# Nanobody edits against a Methylorubrum plasmid stabilization protein

The nanobody covers a surface of helices and neighboring strand on a plasmid stabilization system protein from Methylorubrum. Hydrophobic side chains lie there among charged ones.

Target sequence: MIVVFTAEAEADLERIGDFIAQDNPRRAVSFVTELVERCLRLAEFPEGFPLVPLYADSGVRRRSYSSYLIFYRVRGERIEILHVMSGVRDWKSLLFPD

Starting nanobody: QVQLVESGGGLVQAGGSLRLSCAASGSIALIKETGWYRQAPGKERELVAAIDFFRIINYADSVKGRFTISRDNAKNTVYLQMNSLKPEDTAVYYCNFELWTSIGGKPPREDYWGKGTPVTVSS

The two are predicted to dock like this:
Amino acid sequence: MIVVFTAEAEADLERIGDFIAQDNPRRAVSFVTELVERCLRLAEFPEGFPLVPLYADSGVRRRSYSSYLIFYRVRGERIEILHVMSGVRDWKSLLFPD
Amino acid sequence: QVQLVESGGGLVQAGGSLRLSCAASGSIALIKETGWYRQAPGKERELVAAIDFFRIINYADSVKGRFTISRDNAKNTVYLQMNSLKPEDTAVYYCNFELWTSIGGKPPREDYWGKGTPVTVSS
């Protein structure tokens, strides 16, 4: 199992780091590192977190960490990190625009 | 596997400029840090410039103010703009990509190195 990050997920992580770094650059580094490690460890338990409610047919799963949500999908031998964002954002419209 | 392709080296007169590029090909994991090292004959390889995921940049003191590192995440490419070149900058320049790896605990270092591009600065 290999964890891969979409361009969108990479941009999400950069934005989270930039937001935190406004007040505390060291915490931005440590927290984004924690998020990346949580993403990478999904390879240990690919189906360990629930499918997104009402969108189970999409195959998209959701893991929480702190106030953030990690959205991912298992595709063959890959775990695709689709987005990482604050749980207060309208992630439904971003991930499921229909 | 990741392959690195360096370009932009060559011969230039002192005071001149060169721009090095290093592109990573293949499926790559998230880039933790990337940068440039150099090795002159009879010397150890030394850091020139590095930029990490958080865009924190580290320059060798000898190149500060003259060299600028940048990267293009969409192309997985790192650049080194070298201005006001001196004969002392003559070396083989190597790009390096350090990737975040999938690990519980001890990260194996997942480093990739270019084959090197020679830079010669004539007086």

At the start, binder Leu30 in CDR1 rests on target Phe5, Glu10 and Val36. Binder Phe53 and Phe54 in CDR2 meet at target Val32, and binder Trp100 in CDR3 lies against target Val36. Numbering is sequential along each chain, with no antibody scheme.

Every structure and change in binding here is computed, and none is confirmed by measurement. Edits are always to the binder, and each design is compared with its parent, the best so far.

## Design 1: A29S+K32R+T34M

Binder Ala29, Lys32 and Thr34, all in CDR1, make no steady contact with the target. In summary, predicted binding moves upward, and this becomes the parent.

Ser29 hydrogen-bonds to the backbone of target Phe5, which alanine's side chain cannot do. That plausibly helps, though Arg32 and Met34, still out of contact, could contribute indirectly.

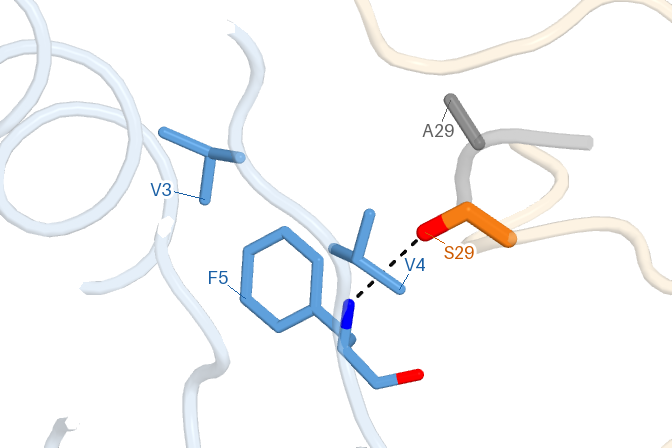
A29S beside target Val3, Val4 and Phe5, with the old side chain gray, the new one orange and target residues blue. Only one of the repeated predictions is pictured each time, with dashes for its possible hydrogen bonds; the discussion ignores those that don't recur across predictions.

## Design 2: S29W+F54Y+I103G

Binder Ser29 holds that backbone bond, Phe54 rests on target Val29 and Val32, and Ile103 in CDR3 has no steady partner. Think of this as a large downgrade to predicted binding.

No reliable pose emerges. Tryptophan gives up the serine hydroxyl, while tyrosine brings one toward hydrophobic valines, and either could be costly.

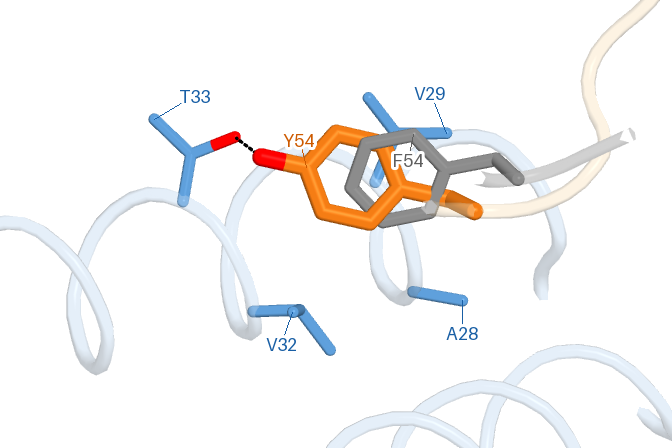
F54Y with target Ala28, Val29, Val32 and Thr33.

## Design 3: T101E+S102A+P108Q

In CDR3, binder Thr101 and Ser102 graze target Leu40, and Pro108 has no steady contact. Against the parent, this likely wins on binding by a wide margin, and it is carried forward.

Ala102 and the unedited binder Pro107 now pack against target Leu40, suggesting a better-seated loop. Binder Arg55 and Arg71 gain salt bridges to target Asp18 and Glu14, respectively. Glu101 still only grazes and Gln108 stays clear, so the credit cannot be divided.

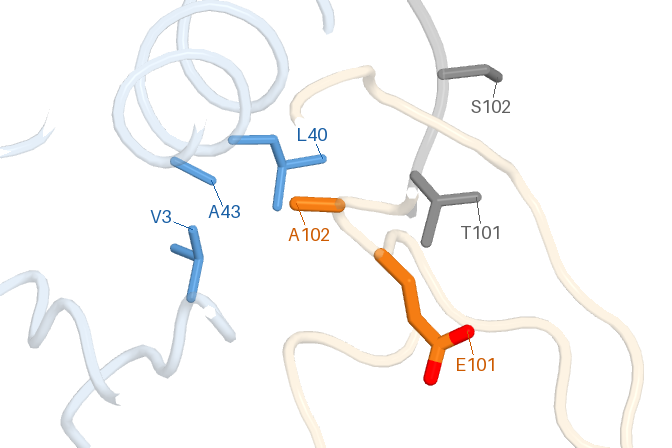
S102A and T101E near target Val3, Leu40 and Ala43, with the old binder laid onto the new pose.

## Design 4: F53Y+P107K

Binder Phe53 sits among target Glu10, Leu13, Glu14 and Val32, while Pro107 lies on target Glu37, Leu40 and Arg41. In summary, predicted binding moves sharply downward.

The complex cannot be placed with confidence. The added hydroxyl may fit Phe53's site poorly, and lysine removes proline's rigidity while bringing positive charge toward target Arg41.

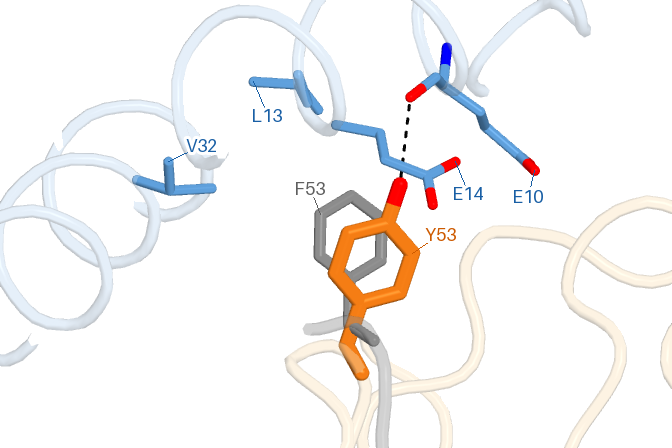
F53Y with target Glu10, Leu13, Glu14 and Val32.

## Design 5: F53Q+F54S+R55Y

The binder's two CDR2 phenylalanines cover target Leu13, Val29 and Val32, and its Arg55 pairs with target Asp18. Expect a major downgrade to binding.

Again there is no dependable pose, probably because polar side chains replace both rings over a hydrophobic patch.

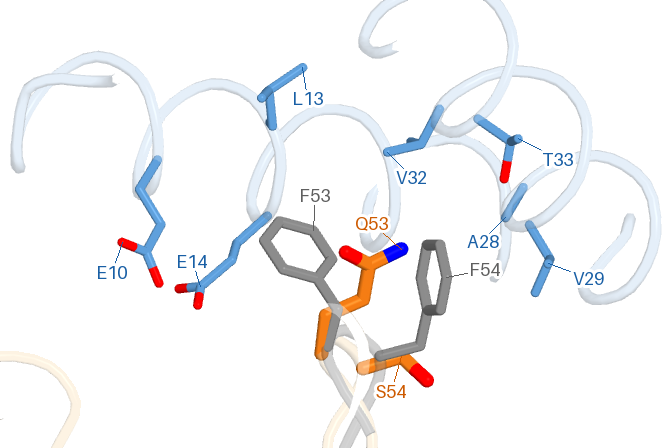
F54S and F53Q laid onto the earlier pose, with target Glu10, Leu13, Glu14, Ala28, Val29, Val32 and Thr33.

## Design 6: I28F+D111N

Binder Ile28 in CDR1 brushes target Val4, and Asp111 in CDR3 has no steady partner. Against the parent, this likely wins on binding, and it takes over.

Phe28 lightly touches target Ile2, Val3 and Val4, so the ring may cover more of the strand. Asn111 removes a negative charge without making contact. The gain comes despite losing binder Arg71's salt bridge.

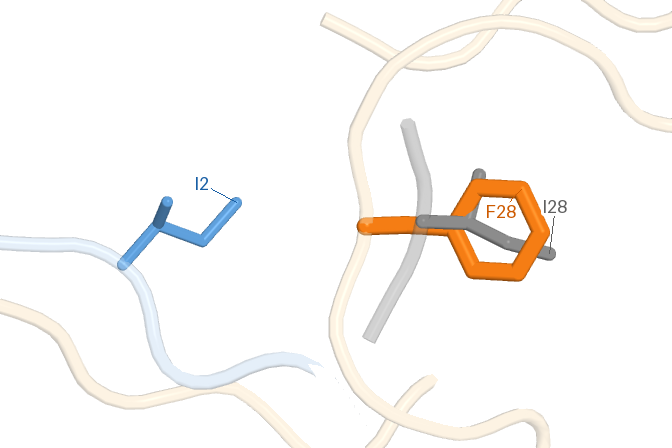
I28F beside target Ile2.

## Design 7: S27R+G105T

Binder Ser27 in CDR1 hydrogen-bonds to target Arg78, and Gly105 in CDR3 skims target Leu40, Arg41, Ala43 and Glu44. In summary, predicted binding moves downward, so the parent stays.

Arg27 lies against target Arg78, trading a hydrogen bond for probable repulsion. Thr105 packs on target Glu44 and binder Arg55 pairs with target Glu14, apparently without compensating.

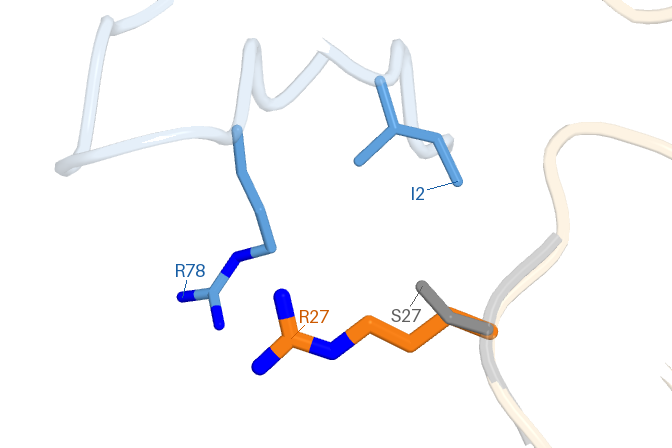
S27R with target Ile2 and Arg78.

## Design 8: L30I+F54L+E101D

Binder Leu30 contacts target Phe5, Glu10 and Val36, Phe54 covers the two valines, and Glu101 grazes target Leu40. Think of this as a steep downgrade to modelled binding.

Ile30 keeps only target Phe5. Leu54 retains both valines and Asp101 stays peripheral, but binder Phe53 loses target Glu10 and Leu13, and the Ser27 bond disappears. Even conservative swaps seem able to disturb neighboring contacts.

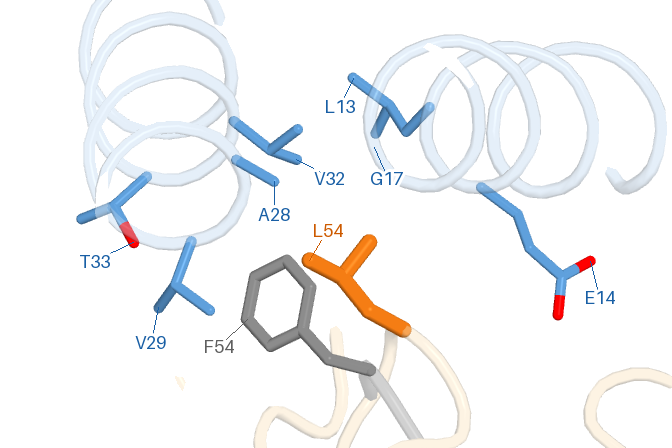
F54L with target Leu13, Glu14, Gly17, Ala28, Val29, Val32 and Thr33.

## Design 9: S27L+E101W+R109L

Binder Ser27 bonds to target Arg78, while Glu101 and Arg109 in CDR3 brush target Leu40 and Thr33, respectively. Against the parent, this likely loses on binding.

Leu27 packs against target Ile2 and Arg78, Trp101 also reaches Ile2, and Leu109 has no steady contact. The added hydrophobic packing may not repay the lost hydrogen bond.

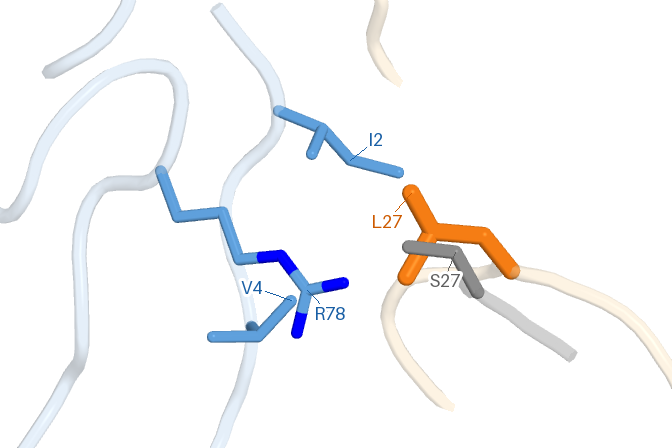
S27L with target Ile2, Val4 and Arg78.

## Design 10: F28I+S29A+A102S

Binder Phe28 skims the target strand, and Ala102 rests on target Leu40. Ser29, in this parent, bonds to target Val3's backbone and packs against Phe5. In summary, computed binding moves downward.

Ile28 loses contact and Ala29 only brushes the strand. Ser102 adds a bond to target Leu40's backbone, which apparently does not offset the looser CDR1.

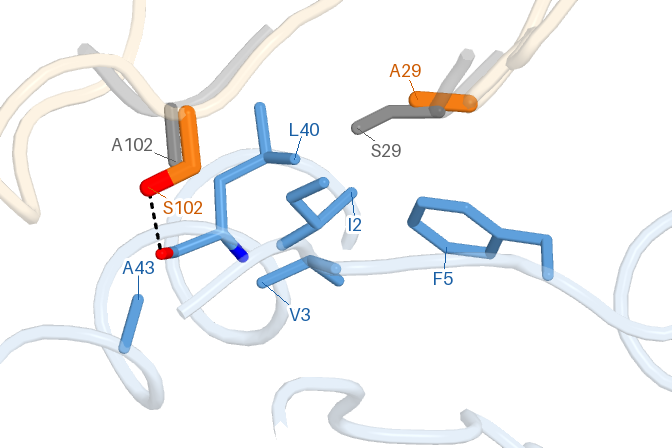
A102S and S29A with target Ile2, Val3, Phe5, Leu40 and Ala43.

## Design 11: S29P+F53Y+R55Y

Binder Ser29 holds the strand, Phe53 fills its site by target Leu13, and Arg55 now only grazes target Glu14. Expect a large downgrade to binding.

Pro29, unable to donate a hydrogen bond, just brushes target Val3, and Tyr55 still grazes Glu14. Tyr53 bonds to target Glu10's backbone but loses phenylalanine's packing, probably a poor exchange.

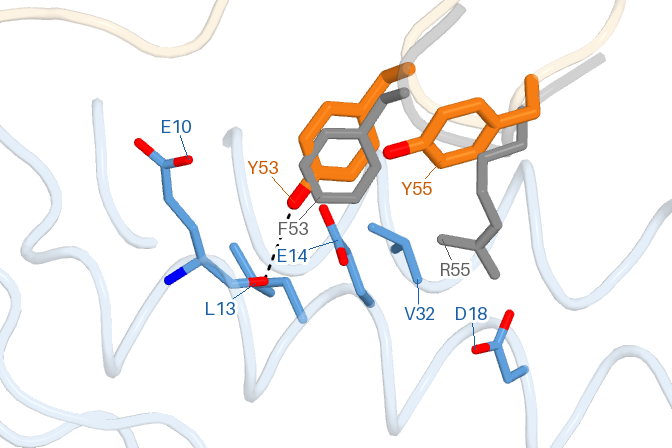
F53Y and R55Y with target Glu10, Leu13, Glu14, Asp18 and Val32.

## Design 12: F28I+S29A+Q108G

Binder Phe28 and Ser29 lie along the target strand, while Gln108 has no steady partner. Against the parent, this likely loses on binding.

Ala29 leaves the strand, Ile28 brushes target Val4 and Phe5, and Gly108 grazes target Leu40. Binder Ala102 loses target Leu40 and Phe53 loses target Glu10, suggesting that the loosening extends beyond CDR1.

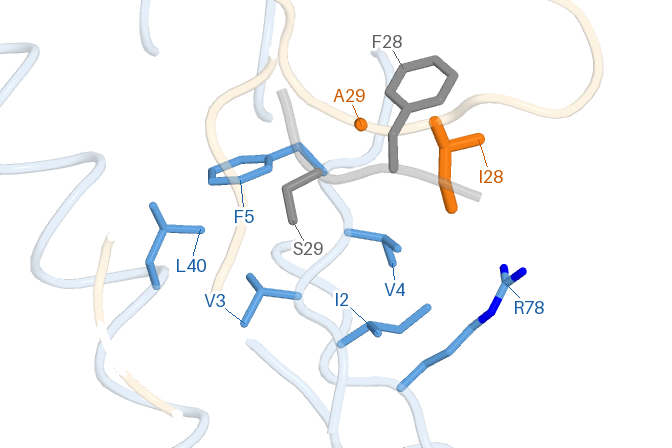
S29A and F28I with target Ile2, Val3, Val4, Phe5, Leu40 and Arg78.

## Design 13: F28I+S29A+E101T

The same two strand contacts are edited, along with binder Glu101 at the edge of target Leu40. In summary, predicted binding moves far downward.

Ala29 again loses contact, Ile28 brushes target Val4, and Thr101 grazes Leu40 much as glutamate does. The steeper fall than in designs 10 and 12 hints that Glu101 matters, though its contacts do not explain why.

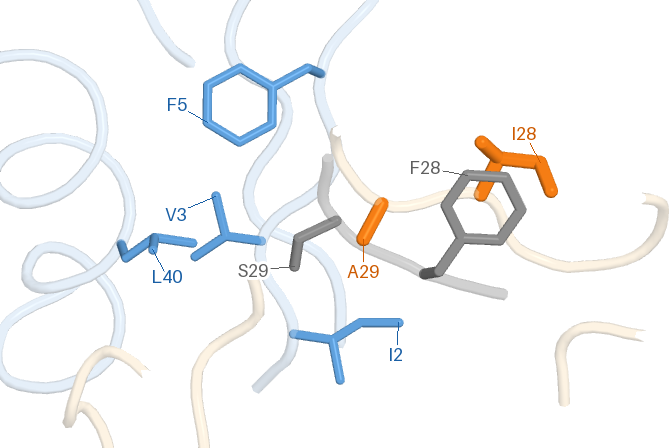
S29A and F28I with target Ile2, Val3, Phe5 and Leu40.

## Design 14: F54M+P107E

Binder Phe54 covers target Val29 and Val32, and Pro107 rests on target Glu37, Leu40 and Arg41. Think of this as a severe downgrade to expected binding.

Met54 exchanges target Val29 for Gly17, while Glu107 brings its negative charge close to target Glu37. Binder Phe53 loses packing and Ser27 loses its bond. Repulsion and altered shape are both plausible causes.

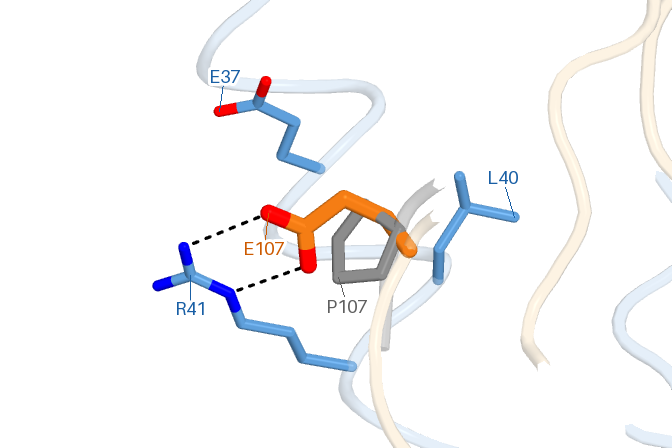
P107E with target Glu37, Leu40 and Arg41.

## Design 15: S27R+F54G+P107F

Binder Ser27 bonds to target Arg78, Phe54 covers the valines, and Pro107 lies over target Leu40. Against the parent, this likely loses heavily on binding.

The nanobody adopts a different pose. Phe107 takes over target Val29 and Val32, Gly54 drifts toward target Leu40, and Arg27 approaches the like-charged target Arg26. The new ring may be filling the patch that Phe54 vacates.

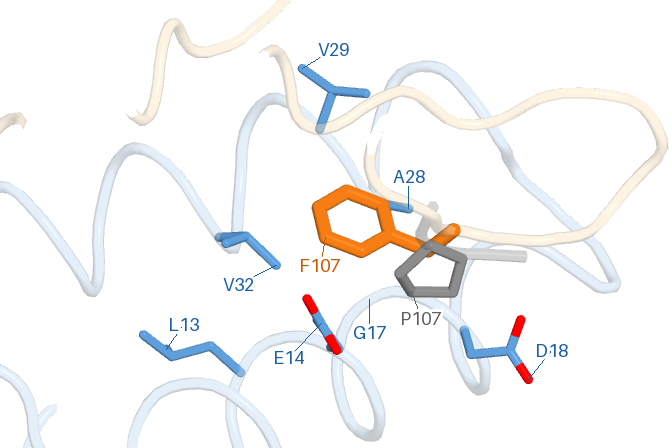
P107F with target Leu13, Glu14, Gly17, Asp18, Ala28, Val29 and Val32, the old binder laid onto the new pose.

## Design 16: S29A+F53L

Binder Ser29 bonds to target Val3's backbone, and Phe53 contacts target Glu10, Leu13, Glu14 and Val32. In summary, modelled binding moves steeply downward.

Ala29 keeps its packing on target Phe5 without the bond, and binder Ser27's bond also goes. Leu53 reaches only target Glu10, suggesting that a smaller hydrophobic side chain cannot fill this site.

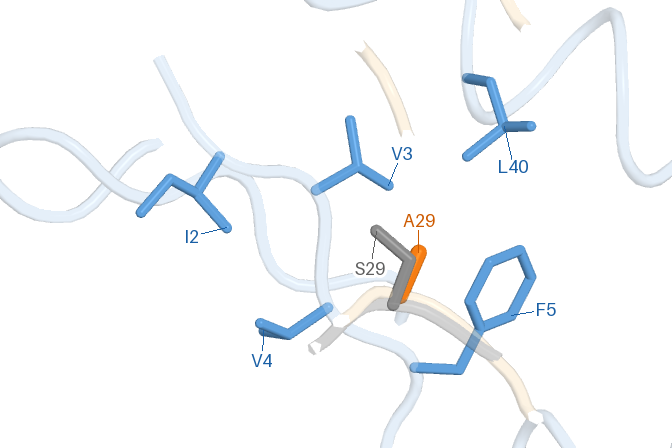
S29A with target Ile2, Val3, Val4, Phe5 and Leu40.

## Design 17: F53Y+A102L+G105T

Binder Phe53 occupies its site by target Leu13, Ala102 rests on target Leu40, and Gly105 skims the same helix. Expect a large downgrade to binding.

No trustworthy pose results. Tyr53 is suspect, since every design carrying it fares badly, but the bulkier CDR3 residues could also crowd the helix.

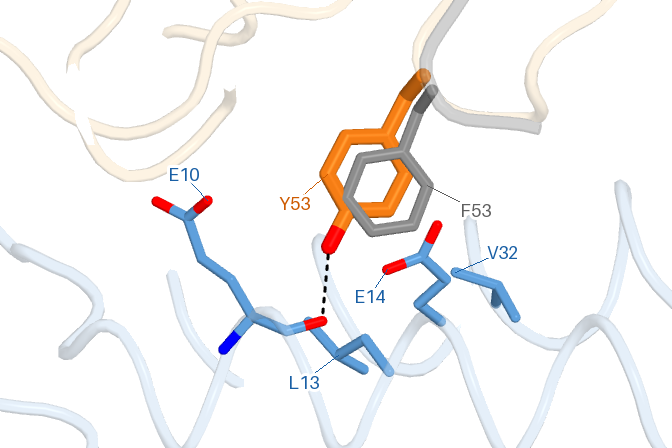
F53Y with target Glu10, Leu13, Glu14 and Val32.

## Design 18: S29A+A102S+N111D

Binder Ser29 bonds to the target strand, Ala102 packs against target Leu40, and Asn111 has no steady contact. Against the parent, this likely loses on binding.

Ala29 retains only target Phe5, and Asp111 stays clear. Ser102 again bonds to target Leu40's backbone, seemingly too little to offset the lost strand bond.

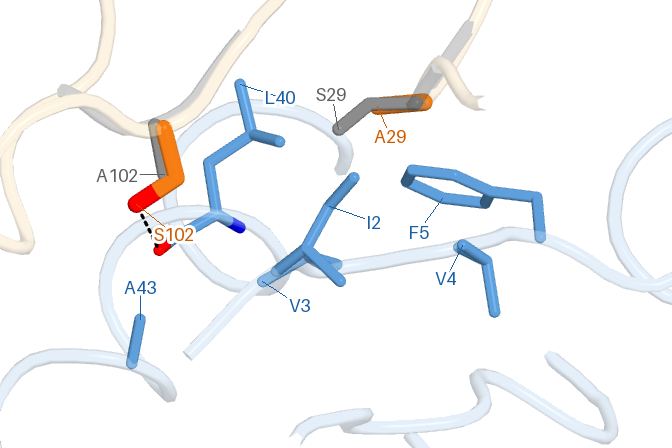
S29A and A102S with target Ile2, Val3, Val4, Phe5, Leu40 and Ala43.

## What this target wants from a binder

Design 6 is the best overall, carrying I28F+A29S+K32R+T34M+T101E+S102A+P108Q+D111N. Its predicted binding is far better than the start's, and its interface is modelled with confidence.

Final sequence: QVQLVESGGGLVQAGGSLRLSCAASGSFSLIREMGWYRQAPGKERELVAAIDFFRIINYADSVKGRFTISRDNAKNTVYLQMNSLKPEDTAVYYCNFELWEAIGGKPQRENYWGKGTPVTVSS

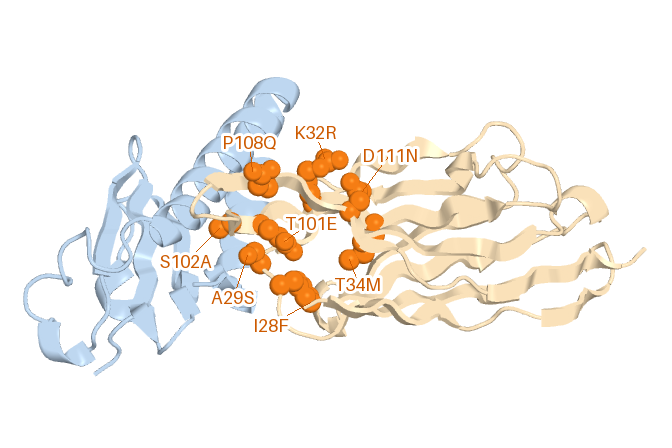
The final complex, target pale blue and binder pale orange, with side chains that differ from the start as orange spheres.

Every design changes several positions, so these preferences are inferences. The predictions favor phenylalanine at binder positions 53 and 54, over target Leu13, Val29 and Val32. Every design replacing either fares far worse, even with tyrosine or leucine.

In CDR1, they favor small hydroxyl side chains: Ser27 for target Arg78 and Ser29 for the strand backbone. Phe28 adds light hydrophobic cover, and Leu30 spans target Phe5, Glu10 and Val36. Framework Asn73 hydrogen-bonds to target Glu14.

In CDR3, they favor Trp100 on target Val36 and compact Ala102 and Pro107 around target Leu40. Glu101 appears worth keeping despite its slight contact.

The predictions argue against positive charge facing target Arg78, either charge at binder position 107, and giving up aromatic packing for a hydrogen bond. A salt bridge from binder Arg55 to target Glu14 appears in several losing designs, so it is a poor guide to improvement.